# How a minibinder sat on PqqD, edit by edit

The starting design was an 80-residue minibinder lying against the beta strands of PqqD, the pyrroloquinoline quinone biosynthesis peptide chaperone from Roseobacteraceae. All structures and binding outcomes here were predicted by computer, and none was measured in an experiment.

Target sequence: MSADGQPQRLIVTGDMALALPRHVQLRYNKPREMWLLLAPERVLTPDPIAVVVLEKCDGAKSLHDIAVELSETYAAPVERIEADVIDMMQDLADKGFLTRTEAP

Starting design: NPPIETKRGVILSREERLNVLLEVIMNIESAEEVAEVLGKLFGKRLAKWLRENGMPTDLSEYSVEELKEIAREHVRFLRQ

Folding the sequences together gives this model.
Amino acid sequence: MSADGQPQRLIVTGDMALALPRHVQLRYNKPREMWLLLAPERVLTPDPIAVVVLEKCDGAKSLHDIAVELSETYAAPVERIEADVIDMMQDLADKGFLTRTEAP
Amino acid sequence: NPPIETKRGVILSREERLNVLLEVIMNIESAEEVAEVLGKLFGKRLAKWLRENGMPTDLSEYSVEELKEIAREHVRFLRQ
């Protein structure tokens, strides 16, 4: 717990497994033809790459493991994908859309 | 509140958020799924509102049509 009484800022690293908090959902919104990241106090319209990563955030796979899977799909260096995934997930975690779970 | 641009998308304004949440709920066919979404998104606030209106707070007691009407009324209340 931080000095201000709020949970400490999560610093995202590749060895972490992340998940959507129990009150957060990723859903496809058919009338708008777009993905929505739904939370009690806010709704985010994530870009397509964020959606691909978020669908893999099952609380068990580390971000490194996700980057490995994506590198196999997109034929790109794992290290580059992992850096991009960490940056992306850090932004979402800062906004309250992700929580850490224990590493697998 | 105004929209907030982020690196990975736009956080919707309060009014647009309420419109979108209702739209999501209206497009669900399963009572179980509507109840789950309502519980996650409106949670204790909805339970309090239901109780104050003399209605059961256990969402599993409602049909899908009743849950959708509850969602409409609760969103209408939140806008006021």

Binder residues 8 to 12 ran along the edge of a target strand, pairing backbone to backbone with target Val43, Thr45 and Asp47. The binder's first helix crossed the neighbouring sheet, from target Pro31 and Arg32 to Val43, and its second helix reached target Gln25, Arg27 and Leu38. Each mutant was built on, and compared with, the best design up to that point, called the working design.

## The strand edge and the helices beside it

L12P replaced a leucine that lay against target Val43 and Thr45 and shared a backbone hydrogen bond with Val43. Predicted affinity following the edit turned out lower. The mutant could not be placed reliably on the target. Proline lacks an amide hydrogen and restricts the backbone, so it may have disturbed the pairing.

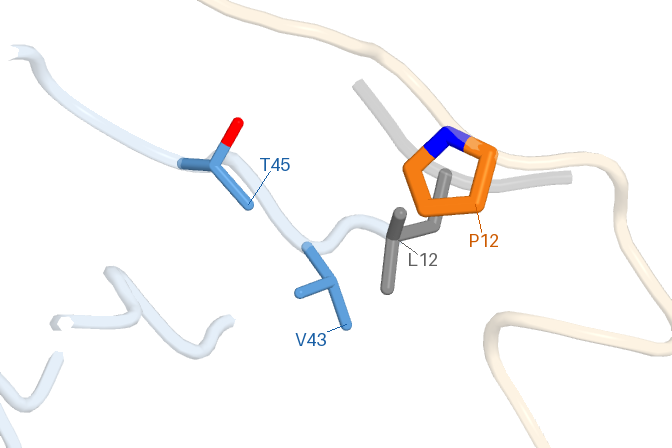
L12P is shown with the old side chain in gray, the new one in orange, and target Val43 and Thr45 in blue. These views use one predicted model apiece and draw its polar contacts as dashes; the description keeps to bonds found in a majority of the models.

E23F changed a first-helix glutamate that rested on target Pro31 and formed a salt bridge with target Arg32. There was reason to expect much weaker binding. No dependable binding arrangement emerged, but phenylalanine cannot supply the charge that paired with the arginine, which was a plausible cause.

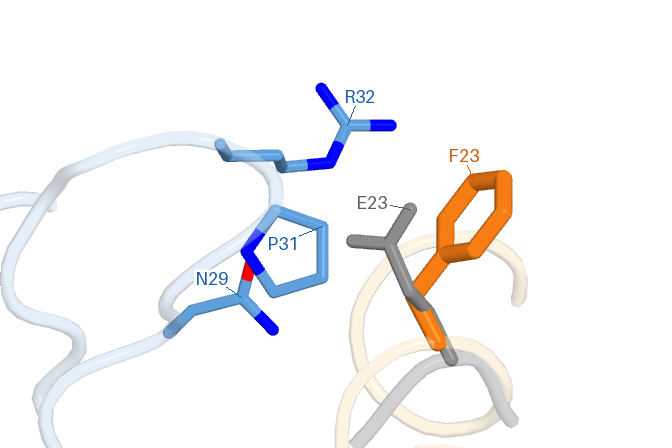
E23F is shown beside target Asn29, Pro31 and Arg32.

R8K, L12F and L21P came together. Binder Arg8 had touched target Asp47 and Met88, Leu12 target Val43 and Thr45, and Leu21 target Leu38 and Val43. This variant lost a great deal of predicted affinity, and its placement was uncertain. A proline inside the first helix was a natural suspect, though the edits could not be separated.

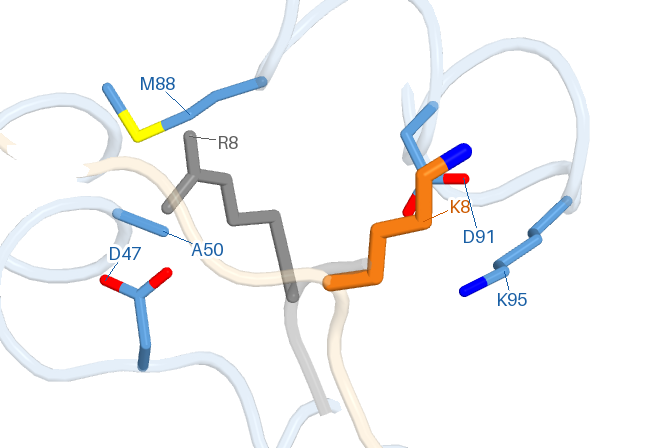
R8K appears with target Asp47, Met88 and Asp91.

K40I replaced a second-helix lysine that leaned on target Gln25. Computed affinity turned out about the same, so the start remained the working design. The isoleucine touched target His23 instead, apparently an even trade.

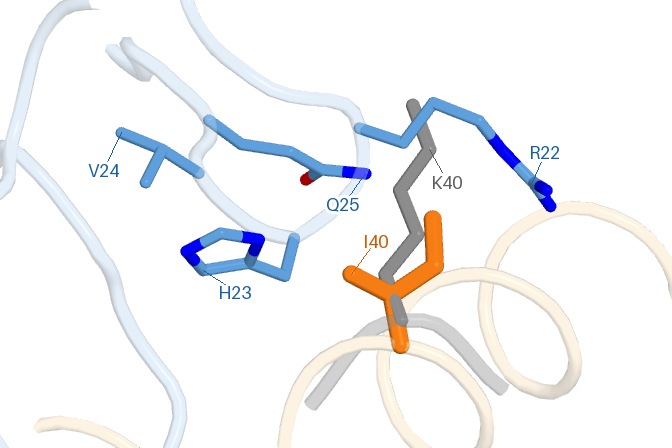
K40I is drawn near target His23 and Gln25.

## The target's helix and sheet face

R8Y altered a loop arginine that held target Asp47 through both a backbone hydrogen bond and a salt bridge, while touching target Met88. There was reason to expect much stronger binding, and the edit joined the working design. Tyrosine kept the backbone bond, lay against target Met88 and Asp91, and hydrogen-bonded to target Asp87. A flat ring with a polar tip probably suited this helical surface well enough to outweigh the lost salt bridge.

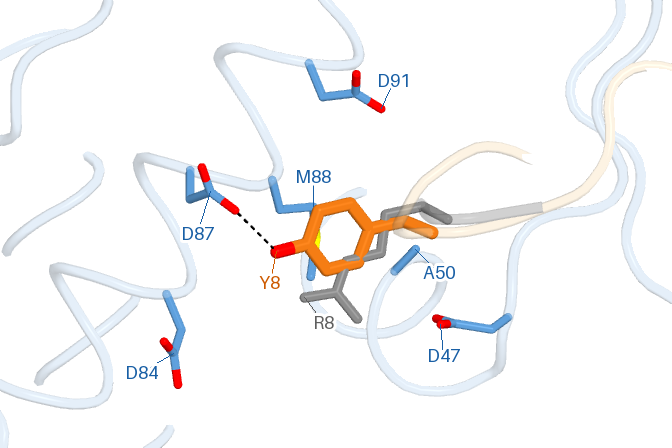
R8Y is shown among target Asp47, Asp87, Met88 and Asp91.

V24F enlarged a first-helix valine that only grazed target Arg27, Asn29, Leu36 and Leu38. The variant gained predicted affinity and became the working design. The ring settled against those same residues, and binder Glu23 gained a hydrogen bond to target Asn29. In this setting, the extra reach probably filled space over the sheet.

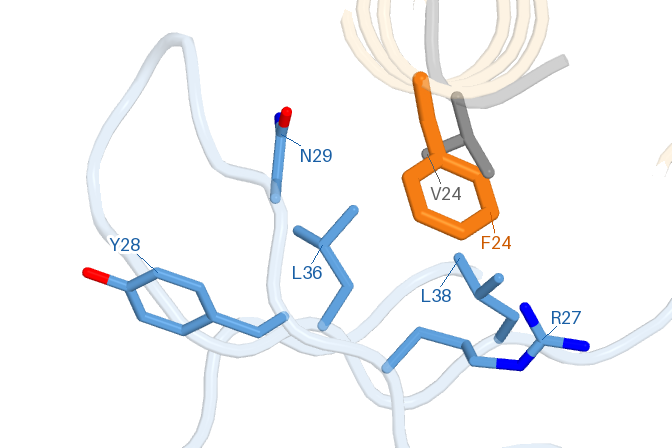
V24F appears with target Arg27, Asn29, Leu36 and Leu38.

K40I was tried on this new background, where the lysine touched target His23 and Gln25. Modelled affinity turned out lower. Isoleucine contacted target Gln25 and Ala39 but not His23, and binder Leu41 lost its contact with Ala39. New polar contacts also appeared elsewhere, so the contacts gave no clear explanation.

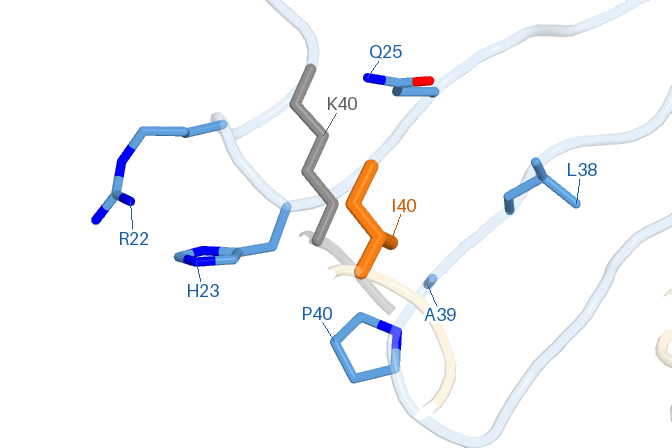
K40I is drawn with target His23, Gln25, Leu38 and Ala39.

## Around the turn at target Glu41

R45A shortened a third-helix arginine that by now only brushed target Glu41. The variant roughly kept its predicted affinity and was not adopted. Alanine made no lasting contact, suggesting that the arginine had contributed little.

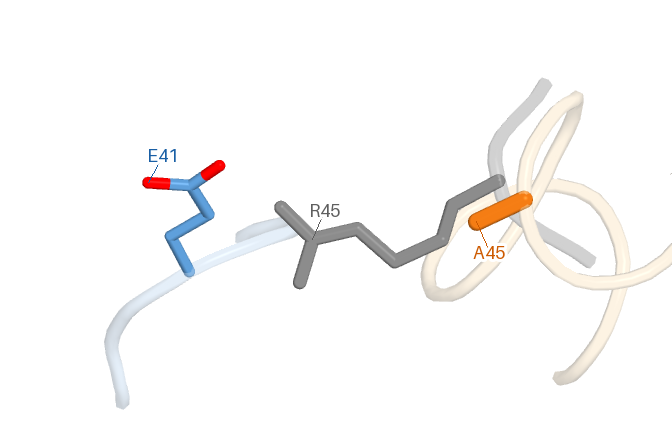
R45A is shown near target Glu41.

R17V replaced a first-helix arginine that lay along target Glu41, Arg42 and Val43 and hydrogen-bonded to the backbone of target Pro40. Binding was expected to be much weaker. Valine still touched the same stretch but lost the hydrogen bond, and binder Ile11 came away from target Arg42. The turn seemed to favor a long side chain able to donate a hydrogen bond to its backbone.

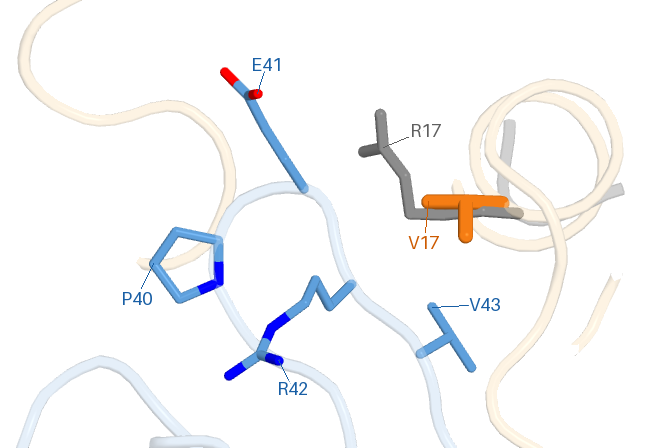
R17V appears beside target Pro40, Glu41, Arg42 and Val43.

R45Y put a ring in place of the arginine that skimmed target Glu41. Predicted affinity turned out essentially unchanged, and the arginine stayed. Like alanine, tyrosine found no steady partner, which fitted a position on the fringe of the interface.

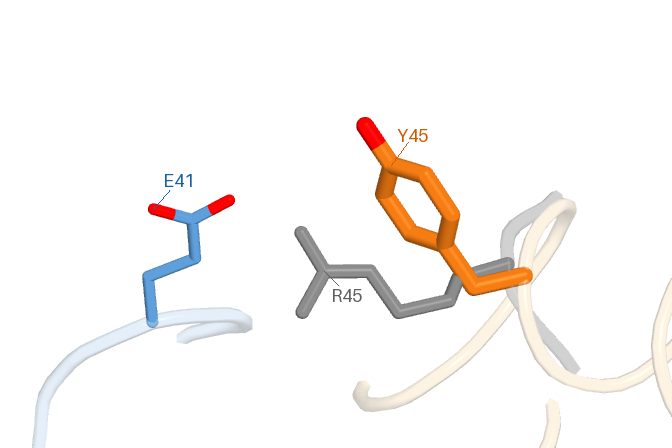
R45Y is drawn with target Glu41.

## The binder's loop and helical face

K7P removed a loop lysine that formed a salt bridge with target Asp87. The variant gained computed affinity, and the edit was carried forward. Proline made only glancing contact with target Asp47, so contacts did not explain the gain. It may have stiffened the loop in a shape that presented binder Tyr8 well.

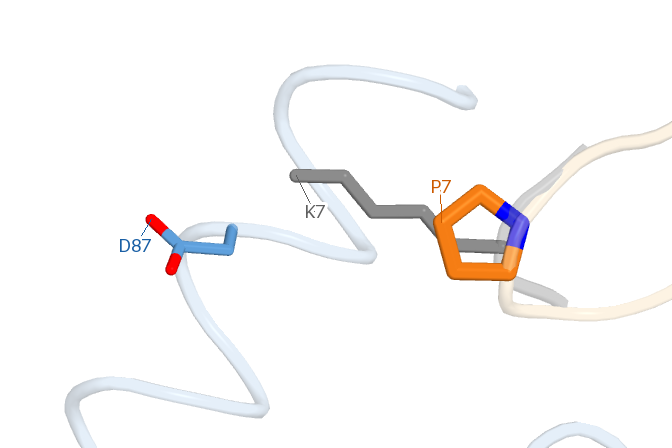
K7P is shown near target Asp87.

L21R changed a first-helix leucine resting on target Val43. There was reason to expect far weaker binding. Arginine hydrogen-bonded to the backbone of target Ala39 and Pro40, but binder Phe24 lost contact with target Leu36, and binder Glu33 no longer lay against target Arg27. Fitting a long, charged group here probably cost more than the new bonds returned.

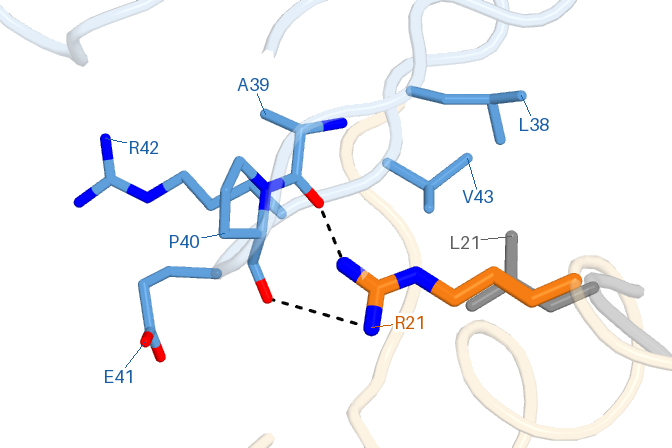
L21R appears among target Leu38, Ala39, Pro40 and Val43.

L21S, F24V and K40I were made together. Binder Leu21 had touched target Val43, Phe24 had covered target Arg27, Asn29, Leu36 and Leu38, and Lys40 had met target His23 and Gln25. Predicted affinity turned out higher, and this mutant became the working design.

Binder Ser21 hardly reached target Val43 and binder Val24 retained only target Arg27, while the new isoleucine spread over target His23, Gln25, Leu38 and Ala39. Binder Leu41 also gained a backbone hydrogen bond with target Glu41. Smaller side chains on the first helix may have let the second settle closer. The gain belonged to the combination, since K40I alone had not helped and phenylalanine had earlier outdone valine.

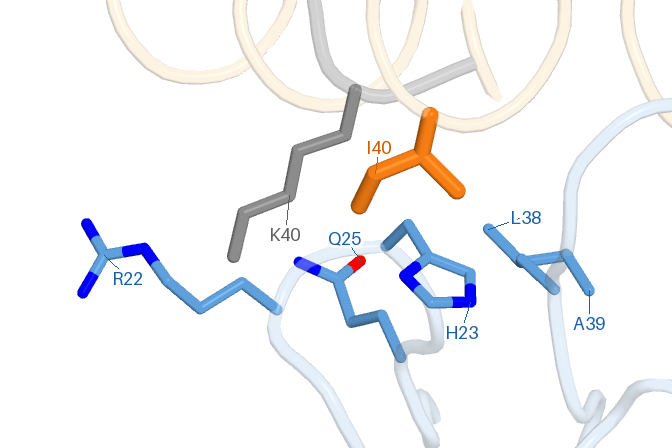
K40I is shown with target His23, Gln25, Leu38 and Ala39.

## The paired strand and its neighbours

I11R, N27E and E36D were combined. Binder Ile11 had nestled against target Leu44, Lys95 and Phe97, whereas binder Asn27 and Glu36 only grazed target Pro31 and Gln25, respectively. The variant lost a great deal of predicted affinity. Binder Arg11 sat close to the like charge of target Arg42, binder Glu27 touched target Pro31, and binder Asp36 had no stable contact. Repulsion and lost hydrophobic contact were plausible causes, although no edit was isolated.

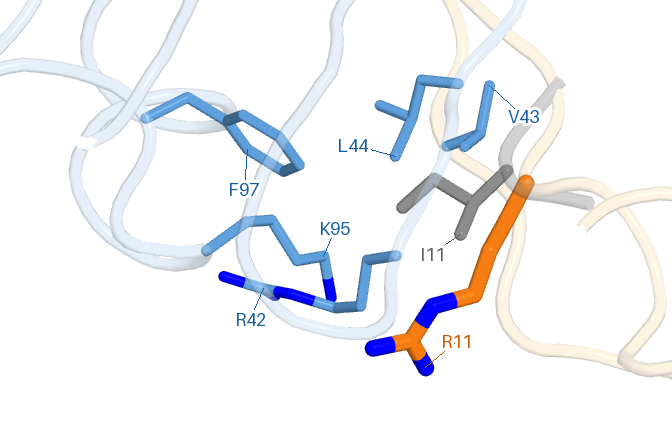
I11R is drawn beside target Arg42, Leu44, Lys95 and Phe97.

I11T changed only that isoleucine, with its contacts to target Leu44, Lys95 and Phe97. Binding was expected to be much weaker. Threonine scarcely reached target Arg42, Val43 and Leu44, and binder Tyr8 lost its contacts with target Leu44 and Leu92, along with a hydrogen bond it had by then formed to target Asp91. The larger, nonpolar isoleucine apparently helped seat the whole segment.

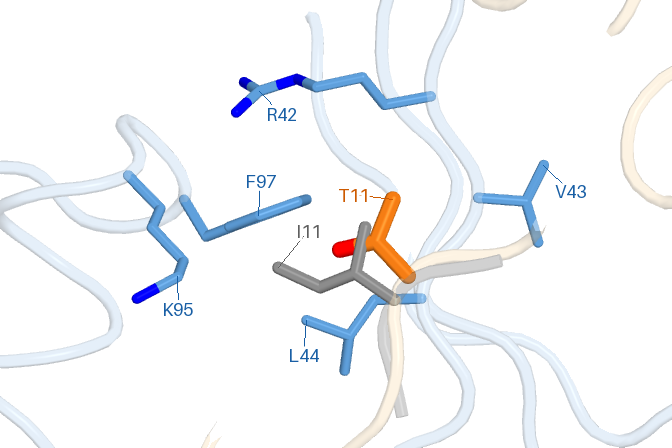
I11T appears with target Arg42, Leu44, Lys95 and Phe97.

V10R, I11E and R17F came as a set. Binder Val10 had paired with target Thr45, Ile11 had occupied the patch at target Leu44, and Arg17 had lain along the turn, now bonded to the backbone of target Glu41. Computed affinity turned out lower. Binder Arg10 preserved the pairing, binder Glu11 exchanged the patch for a salt bridge with target Arg42, and binder Phe17 touched the turn without hydrogen-bonding to it. The salt bridge may have offset some of the losses, but each edit's share was unknown.

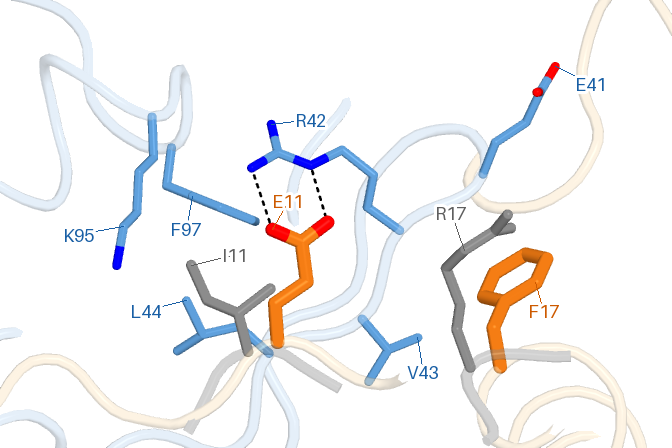
R17F and I11E are shown with target Glu41, Arg42, Val43 and Leu44.

E16Y replaced a first-helix glutamate that formed a salt bridge with target Arg32. The variant lost predicted affinity. Tyrosine found no lasting contact, and binder Glu23 slipped off target Pro31. As with E23F, an acid seemed a better neighbour for that arginine than a ring.

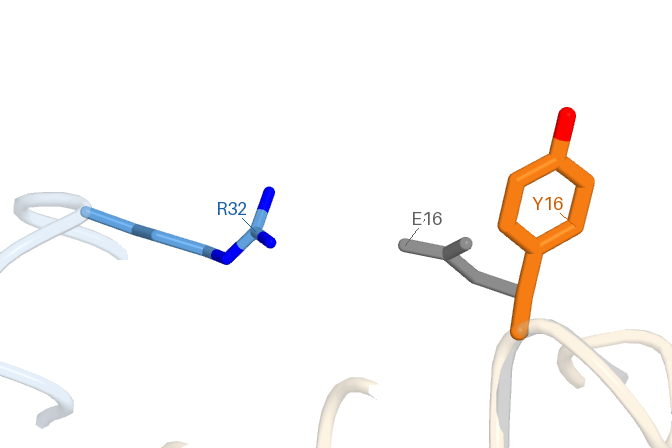
E16Y is drawn near target Arg32.

G9S added a side chain to a strand glycine that lightly touched the target from Leu44 to Asp47. There was reason to expect far weaker binding. Serine pressed on target Leu44 and made hydrogen bonds involving backbone atoms with target Asp91 and Lys95. However, binder Tyr8 lost its own bond to Asp91 and its contacts with target Leu44 and Leu92. Even a small side chain probably crowded the tyrosine out of position.

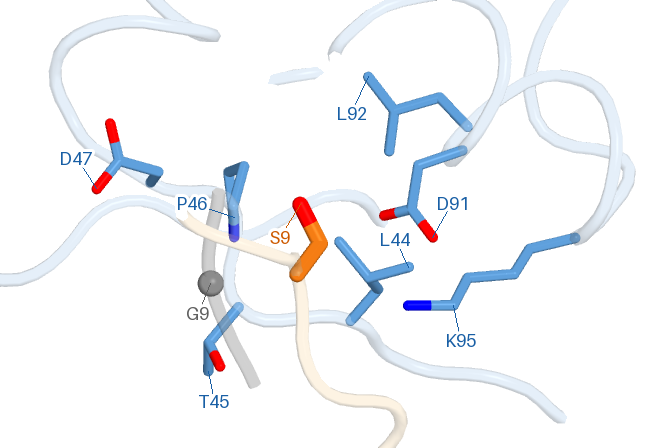
G9S appears among target Leu44, Asp91, Leu92 and Lys95.

Y8H replaced the tyrosine that lay against target Leu44, Met88, Asp91 and Leu92 and hydrogen-bonded to Asp91. Modelled affinity turned out lower. Histidine kept the backbone bond with target Asp47 and still touched Met88 and Asp91, but lost the leucines and the bond to Asp91. The smaller ring probably could not span the site.

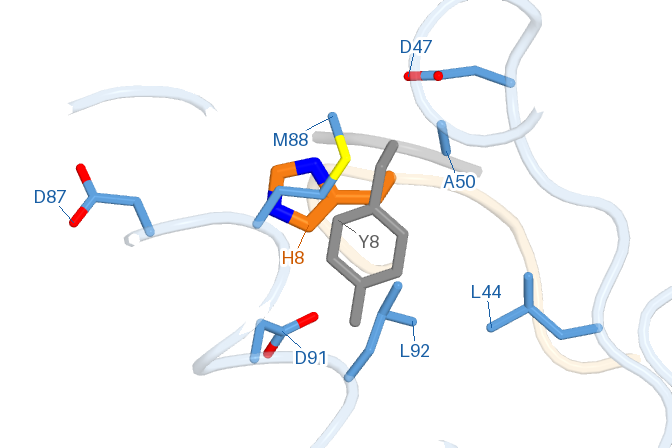
Y8H is shown with target Leu44, Asp47, Met88, Asp91 and Leu92.

## The interface as a whole

The best design overall differed from the start by K7P, R8Y, L21S and K40I, with position 24 back at valine. It was predicted to bind far better than the start, and its interface was modelled with confidence.

Final design: NPPIETPYGVILSREERLNVSLEVIMNIESAEEVAEVLGILFGKRLAKWLRENGMPTDLSEYSVEELKEIAREHVRFLRQ

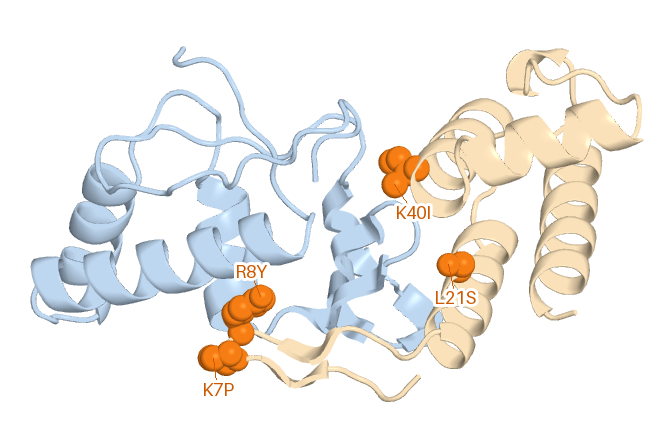
The final complex is shown with the target in pale blue, the binder in pale orange, and side chains that differ from the start as orange spheres.

The predictions favored a binder whose residues 8 to 12 paired with the backbone of target Val43, Thr45 and Asp47. Within that segment, they preferred tyrosine at 8 against the target helix, glycine at 9 to leave it room, and a hydrophobic isoleucine at 11 against target Leu44 and Phe97. Proline suited the loop at 7.

On the binder's helices, they favored arginine at 17 to reach the backbone of the target's turn, and glutamates at 16 and 23 beside target Arg32. Isoleucine at 40 was favored only in company with the small Ser21 and Val24, while position 45 tolerated both replacements tried.

The predictions argued against proline at binder position 12, arginine at 21, a polar residue at 11, and aromatic rings in place of the acids facing target Arg32. They also gave reason to avoid new hydrogen bonds that came at the expense of a neighbour's packing.